Client: The target is a TIGR03668 family PPOX class F420-dependent oxidoreductase from Minwuia, possibly just one domain of it.

Target sequence: MISKEEREFVLRRPLGHLGTADAGAAPHVMPVCFALEAAEIFIPIDEKPKGGDIRRLKRLRNIADNPRVCLMVDRYDPDWSGLGWVMLRGAAAIWERAADRAGAIELLRARYVQYQSMDLETRPLIVIRVDNVSSWGDLSR

Starting minibinder: SAEEEEQAAKDKFVDLLHNAGDDQRDIIVAAGKEYAEKSGDKDTIDAVELLEEAYENGDDAAFQYNRLFLQVFLQDDDN

This is the structural model for those sequences.
Amino acid sequence: MISKEEREFVLRRPLGHLGTADAGAAPHVMPVCFALEAAEIFIPIDEKPKGGDIRRLKRLRNIADNPRVCLMVDRYDPDWSGLGWVMLRGAAAIWERAADRAGAIELLRARYVQYQSMDLETRPLIVIRVDNVSSWGDLSR
Amino acid sequence: SAEEEEQAAKDKFVDLLHNAGDDQRDIIVAAGKEYAEKSGDKDTIDAVELLEEAYENGDDAAFQYNRLFLQVFLQDDDN
Repeated sequence: MISKEEREFVLRRPLGHLGTADAGAAPHVMPVCFALEAAEIFIPIDEKPKGGDIRRLKRLRNIADNPRVCLMVDRYDPDWSGLGWVMLRGAAAIWERAADRAGAIELLRARYVQYQSMDLETRPLIVIRVDNVSSWGDLSR
Repeated sequence: SAEEEEQAAKDKFVDLLHNAGDDQRDIIVAAGKEYAEKSGDKDTIDAVELLEEAYENGDDAAFQYNRLFLQVFLQDDDN
């Protein structure tokens, strides 16, 4: 499904752009931190929501209404022979507590030192089951 | 008010995180420290300290990494 070259390109980059849409197909795109293992993407919820209700986050409202999502990971280079991207599509689910999805928190803390001191365990986690991958450009770096 | 001052400090820091040039790292760090102090939030303070350490050590890759993390960490997607 995800090639070795595609996986390595994705994992070398610290940010992806998560695309979601509501039931009316209104799009929303945000930068996210993520981990990838096998065909699953783990996206943490690490900000403190205004008003204390994390369900107000647009990405979570969208996934509840429409589970089809996309994660785009790309590299811009002013030398255009160096451009590349990988697009990972799939169905997203929301785990109410990241601790309930085994191993995901460890993967995230391995990628982002900032998460080592954060309480991620009781916050929601977005899990994407990847079912389609496309890519283009120079994925060797 | 203290809440208005905190929000102004956050808005300034977020603007600099996204828009400041790479030659303005000292200004980015200073704004981050001001916001972290006003917020009193442990996770914000810790993330800004990592940015500051990268700046002080002249570690360009670590600075850019922490700058990007803070862009994500401080984002607002209520809309």

How does this design sit?

Consultant: Nothing here has been made or measured; all structures and outcomes are predictions. The binder's fourth helix lays Tyr65, Leu68, Phe69, Val72 and Phe73 across a target surface that includes Pro14, Leu15, Cys33, Tyr115 and Met118. Its third helix reaches the target's Gln114 and Met118, and its acidic tail meets the target's Lys50 and Arg59.

Client: What do Y65W and D77I do together?

Consultant: The modelled interface improves, making this the best design so far. On the fourth helix, Trp65 gives up tyrosine's hydrogen bond to the target's Arg111 backbone but spreads over Arg13, Pro14, Arg111 and Tyr112. In the tail, Ile77 loses aspartate's salt bridge to the target's Arg59 and finds no lasting partner. The broader ring may outweigh that loss, but this variant cannot separate the mutations.

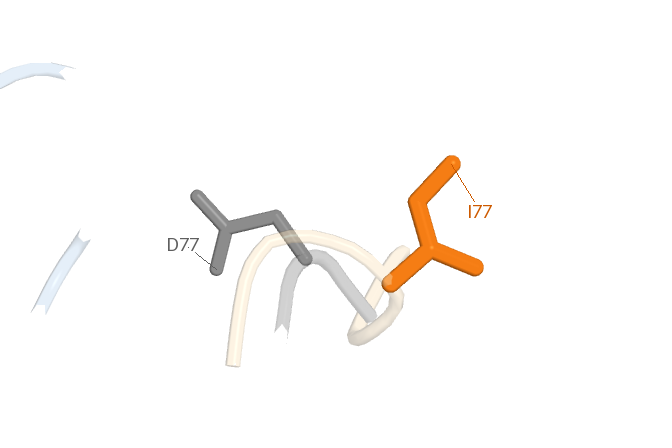
D77I, with the old binder overlaid on the new pose and no target residue near enough to draw; close-ups show old side chains gray, new ones orange and target residues blue. In every panel, a dashed line is a polar contact in that particular model; the text counts only contacts that most of the models share.

Client: And adding A47I?

Consultant: It ranks lower. Ala47, on the third helix, only grazes the target's Gln114, and isoleucine does little more beside Gln114 and Met118. The binder shifts, and its Leu50 leaves the target's Val113 and Gln114. The branched side chain may be too bulky here, so alanine stays.

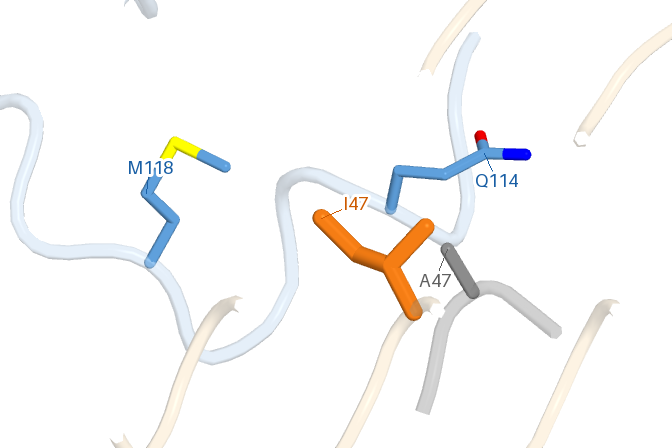
A47I beside the target's Gln114 and Met118.

Client: What happens with W65Q?

Consultant: The modelled interaction gets stronger, and this becomes the best design so far. Gln65 trades the ring's broad contact for a hydrogen bond to the target's Gln114, while the binder's Lys42 gains one to the Ser117 backbone. A well-placed polar group can apparently be worth more here than aromatic surface.

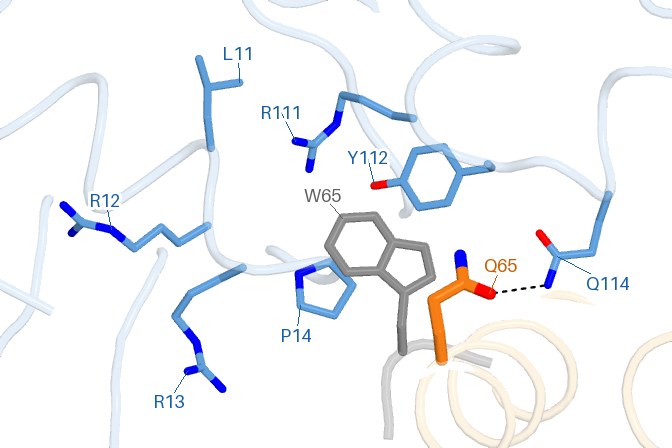
W65Q among the target's Arg13, Pro14, Arg111, Tyr112 and Gln114.

Client: How about F73Y with D78Y?

Consultant: That variant ranks worse and is set aside. Tyr73, on the fourth helix, keeps phenylalanine's contacts with the target's Asp46 and Met118 and adds Glu47. In the tail, Tyr78 reaches the target's Lys50 backbone but forfeits aspartate's hydrogen bond to His28 and salt bridge to Arg59. Either mutation could be responsible.

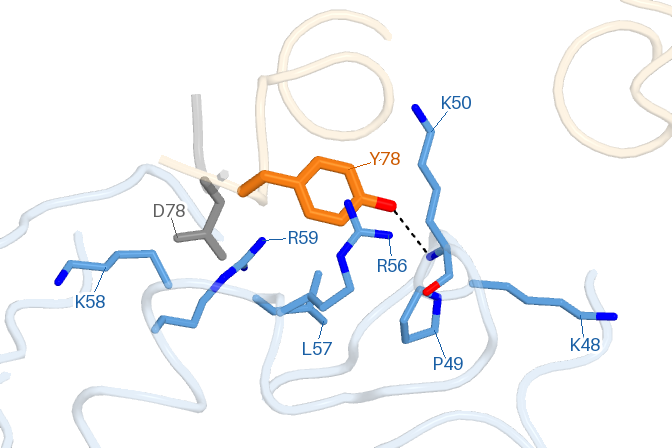
D78Y near the target's Lys50, Arg56, Leu57 and Arg59.

Client: And F73Y paired with D43N?

Consultant: This pair is predicted to weaken binding. Asn43, on the third helix, stays against the target's Met118 and adds a hydrogen bond to Glu47, while Tyr73 keeps its neighbors and makes a backbone hydrogen bond with the target's Lys48. These added bonds don't explain the decline.

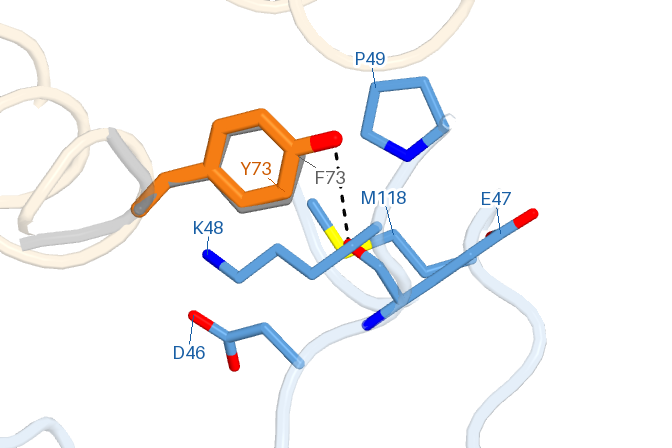
F73Y with the target's Asp46, Glu47, Lys48 and Met118.

Client: What comes of L68M and I77W?

Consultant: The ranking is essentially unchanged, so neither is kept. Met68, on the fourth helix, adds the target's Pro14 to leucine's contact with Leu15. Ile77 rests on the target's Met30 by this stage, and tryptophan extends to Pro31, with a backbone hydrogen bond to His28. However, the binder's Gln75 loses Pro31 and its Phe69 loses Met118, so gains and losses may cancel.

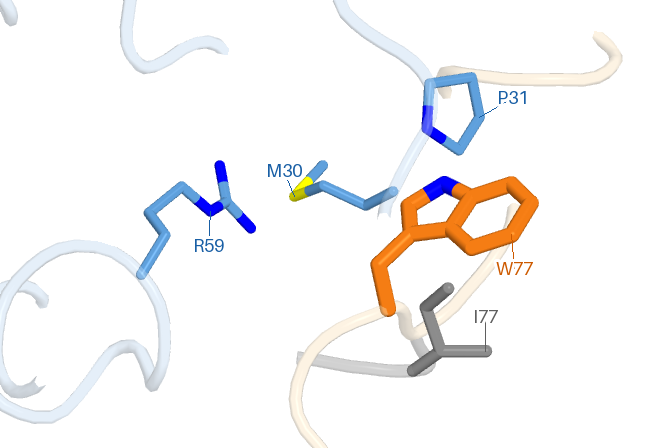
I77W next to the target's Met30, Pro31 and Arg59.

Client: What does D78Y do alone?

Consultant: The modelled interface deteriorates. Asp78 hydrogen-bonds to the target's His28 and pairs with Arg59, whereas tyrosine retains only the contact with Leu57. With isoleucine at 77, Asp78 seems to supply the charge this basic patch favors, despite the target's Glu47 nearby.

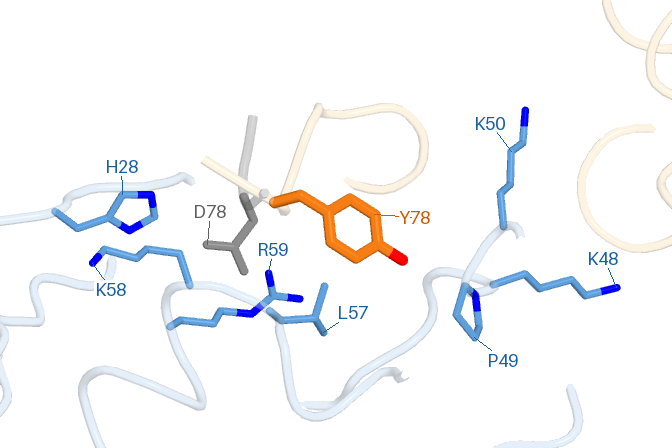
D78Y amid the target's His28, Leu57, Lys58 and Arg59.

Client: And F73Y alone?

Consultant: It also ranks lower. Both rings lie against the target's Asp46 and Met118, so the contacts give no clear reason. Perhaps the hydroxyl is partly buried without a good partner. Phe73 stays.

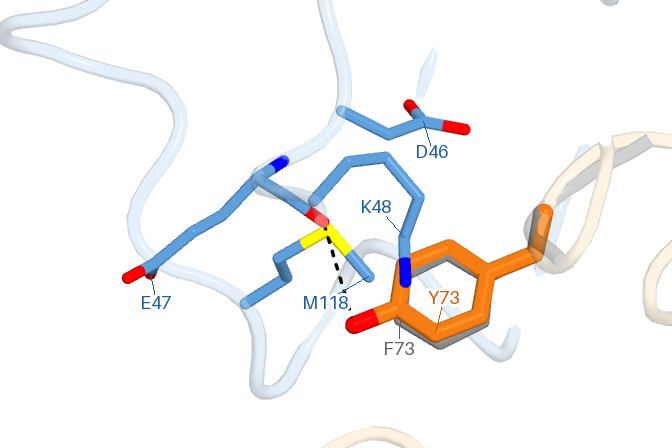
F73Y near the target's Asp46, Glu47, Lys48 and Met118.

Client: What about F73N with I77F?

Consultant: The variant ranks far worse, and the prediction cannot place it reliably, so its contacts are unknown. Previously Phe73 covered the target's Asp46 and Met118, and Ile77 touched Met30. Swapping a large nonpolar ring for a small amide is a plausible cause, but Phe77 may contribute.

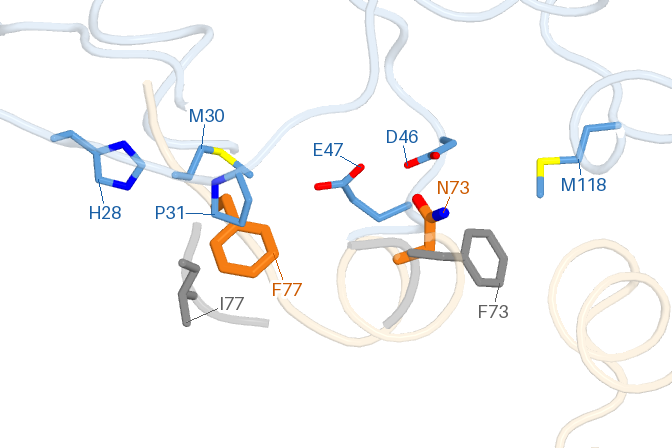
F73N and I77F, overlaid on the earlier design's pose, with the target's Met30, Pro31, Asp46 and Met118.

Client: How does L50N fare?

Consultant: The modelled interaction gets much weaker. Leu50, on the third helix, leans on the target's Gln114, which asparagine hardly reaches. Leucine probably shields the hydrogen bonds around that residue, and it may also support the binder's own fold.

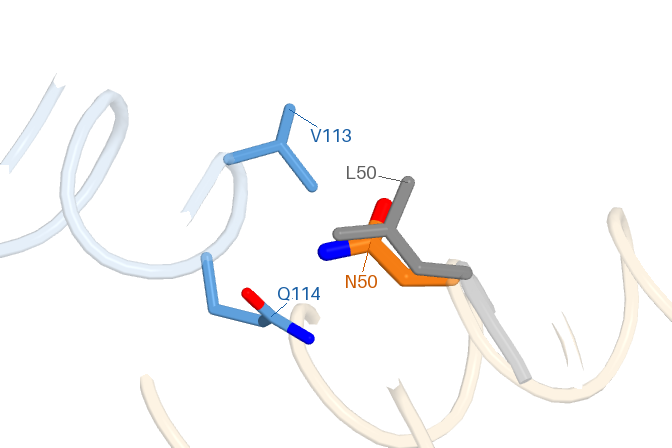
L50N facing the target's Val113 and Gln114.

Client: What if I77D restores the original residue?

Consultant: That is predicted to strengthen binding, giving a new best design so far. Isoleucine touched only the target's Met30. Aspartate keeps that contact, hydrogen-bonds to His28 and the backbones of Lys58 and Arg59, and forms a salt bridge with Arg59. These likely outweigh repulsion from the target's Glu47. In hindsight, the first variant probably owed its gain to Trp65.

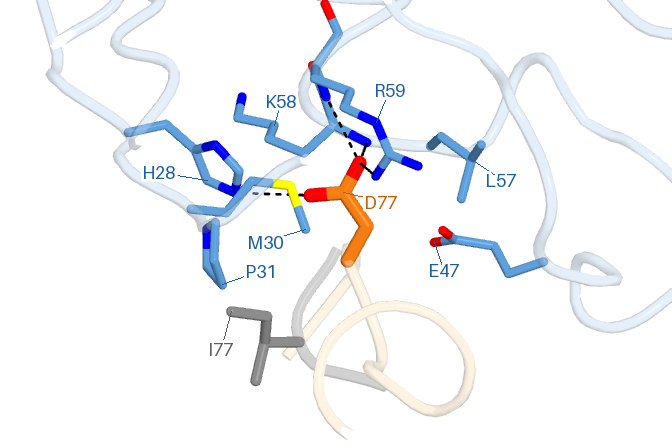
I77D with the target's His28, Met30, Glu47, Lys58 and Arg59.

Client: From there, what do N66S and D78Y do?

Consultant: The variant ranks higher, and both mutations carry forward. Ser66, on the fourth helix, preserves asparagine's hydrogen bond to the target's Gln114. With Asp77 now holding Arg59, Asp78 only brushes the target's Lys50 and Arg56, so replacing it sacrifices little. Tyr78 lies along the target's Pro49, Lys50, Arg56 and Leu57 and hydrogen-bonds to the Lys48 and Lys50 backbones. Those contacts alone cannot assign the credit.

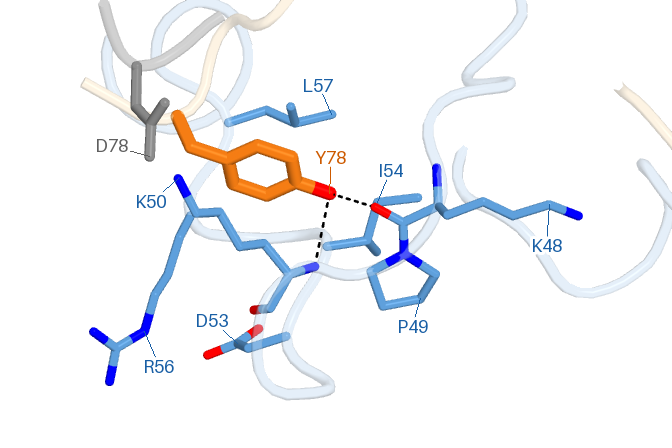
D78Y along the target's Lys48, Pro49, Lys50, Arg56 and Leu57.

Client: What happens on reversing one of them with Y78D?

Consultant: It ranks about the same, and Tyr78 stays. Aspartate replaces the ring's packing and hydrogen bonds with a salt bridge to the target's Lys50, apparently an even trade. That points to Ser66 as the source of the preceding gain, though its unchanged hydrogen bond doesn't show why.

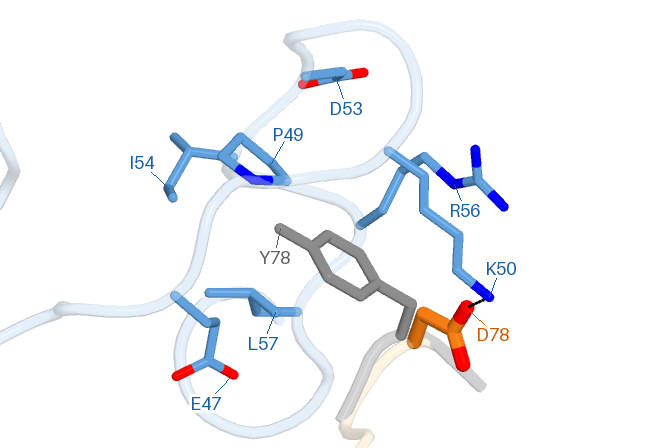
Y78D near the target's Pro49, Lys50, Arg56 and Leu57.

Client: And D76K?

Consultant: The modelled interaction gets weaker. Asp76, in the tail, forms a salt bridge with the target's Lys50, while lysine settles on no partner. The binder's Tyr78 also loses its hold on Lys48 and Lys50. A positive charge facing this basic loop probably unsettles the tail, so aspartate stays.

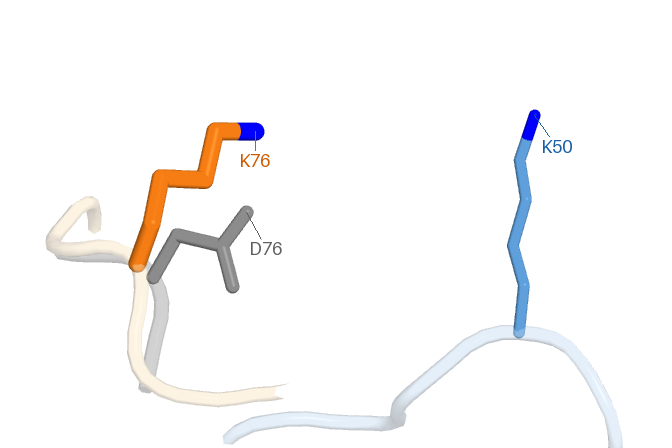
D76K opposite the target's Lys50.

Client: How about V72A with F73A?

Consultant: The modelled interface deteriorates sharply. Val72, on the fourth helix, nestles among the target's Leu15, Pro31, Val32 and Cys33, but alanine reaches only Val32. Ala73 loses the target's Met118 and scarcely meets Asp46 and Glu47. Together they likely hollow out the nonpolar center, though their separate shares are unknown.

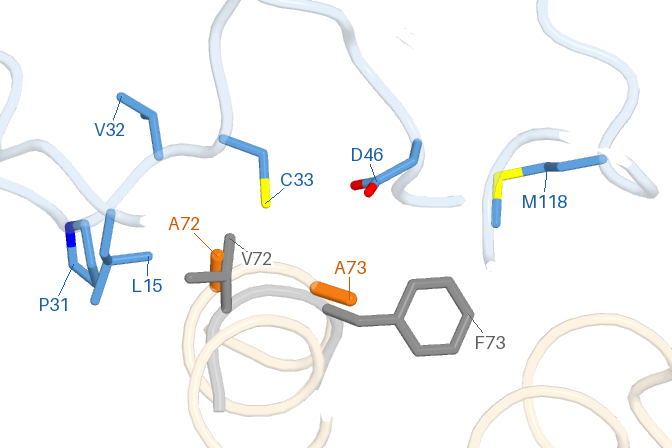
V72A and F73A against the target's Leu15, Pro31, Val32, Cys33, Asp46 and Met118.

Client: What do F69M and Q75E do?

Consultant: They rank far lower. Met69 keeps phenylalanine's neighbors, the target's Cys33, Tyr112, Gln114 and Tyr115, but the binder's Gln65 and Ser66 lose their hydrogen bonds to Gln114. Just past the fourth helix, Glu75 keeps the target's Met30 but loses Pro31, whose backbone carbonyl needs a donor that charged glutamate lacks. The missing donor, the missing rigid ring, or both could be responsible.

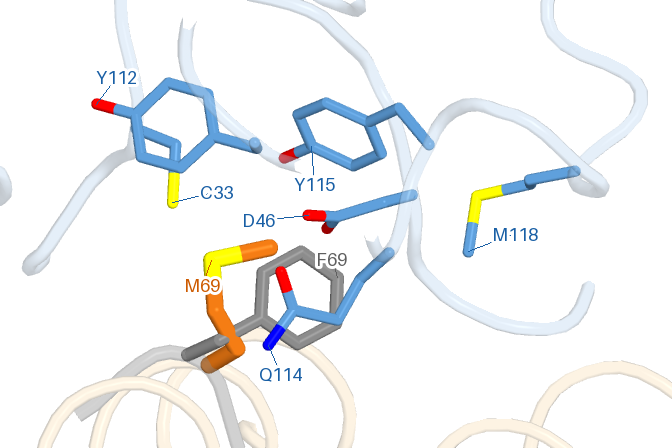
F69M surrounded by the target's Cys33, Tyr112, Gln114 and Tyr115.

Client: Which design is best overall?

Consultant: The one carrying Y65Q, N66S and D78Y relative to the start. It ranks far better than the starting design, and its interface is predicted with confidence.

Final sequence: SAEEEEQAAKDKFVDLLHNAGDDQRDIIVAAGKEYAEKSGDKDTIDAVELLEEAYENGDDAAFQQSRLFLQVFLQDDYN

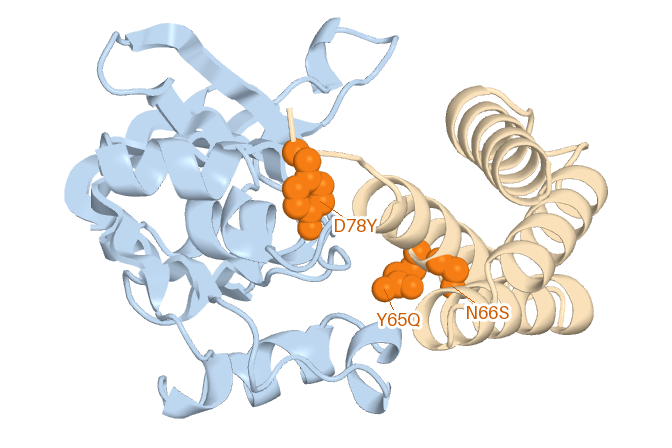
The final complex, with the target pale blue, the binder pale orange and side chains that differ from the start as orange spheres.

Client: So what does this target want from a binder?

Consultant: The predictions favor a nonpolar center, with the binder's Phe69, Val72 and Phe73 covering the target's Leu15, Pro31 to Cys33, Tyr115 and Met118, although the evidence for 69 and 72 comes only from paired mutations. Around the target's Gln114, they favor hydrogen bonds from the binder's Gln65 and Ser66, with Leu50 alongside and a small residue at 47.

In the tail, they favor Gln75 as a donor to the target's Pro31 backbone, Asp76 facing Lys50 and Asp77 facing His28 and Arg59. With Asp77 present, position 78 accepts tyrosine or aspartate.

They disfavor a positive charge at 76, leaving both 77 and 78 uncharged, tyrosine at 73, isoleucine at 47, asparagine at 50, combining Met69 with Glu75, and shrinking the central side chains at 72 and 73.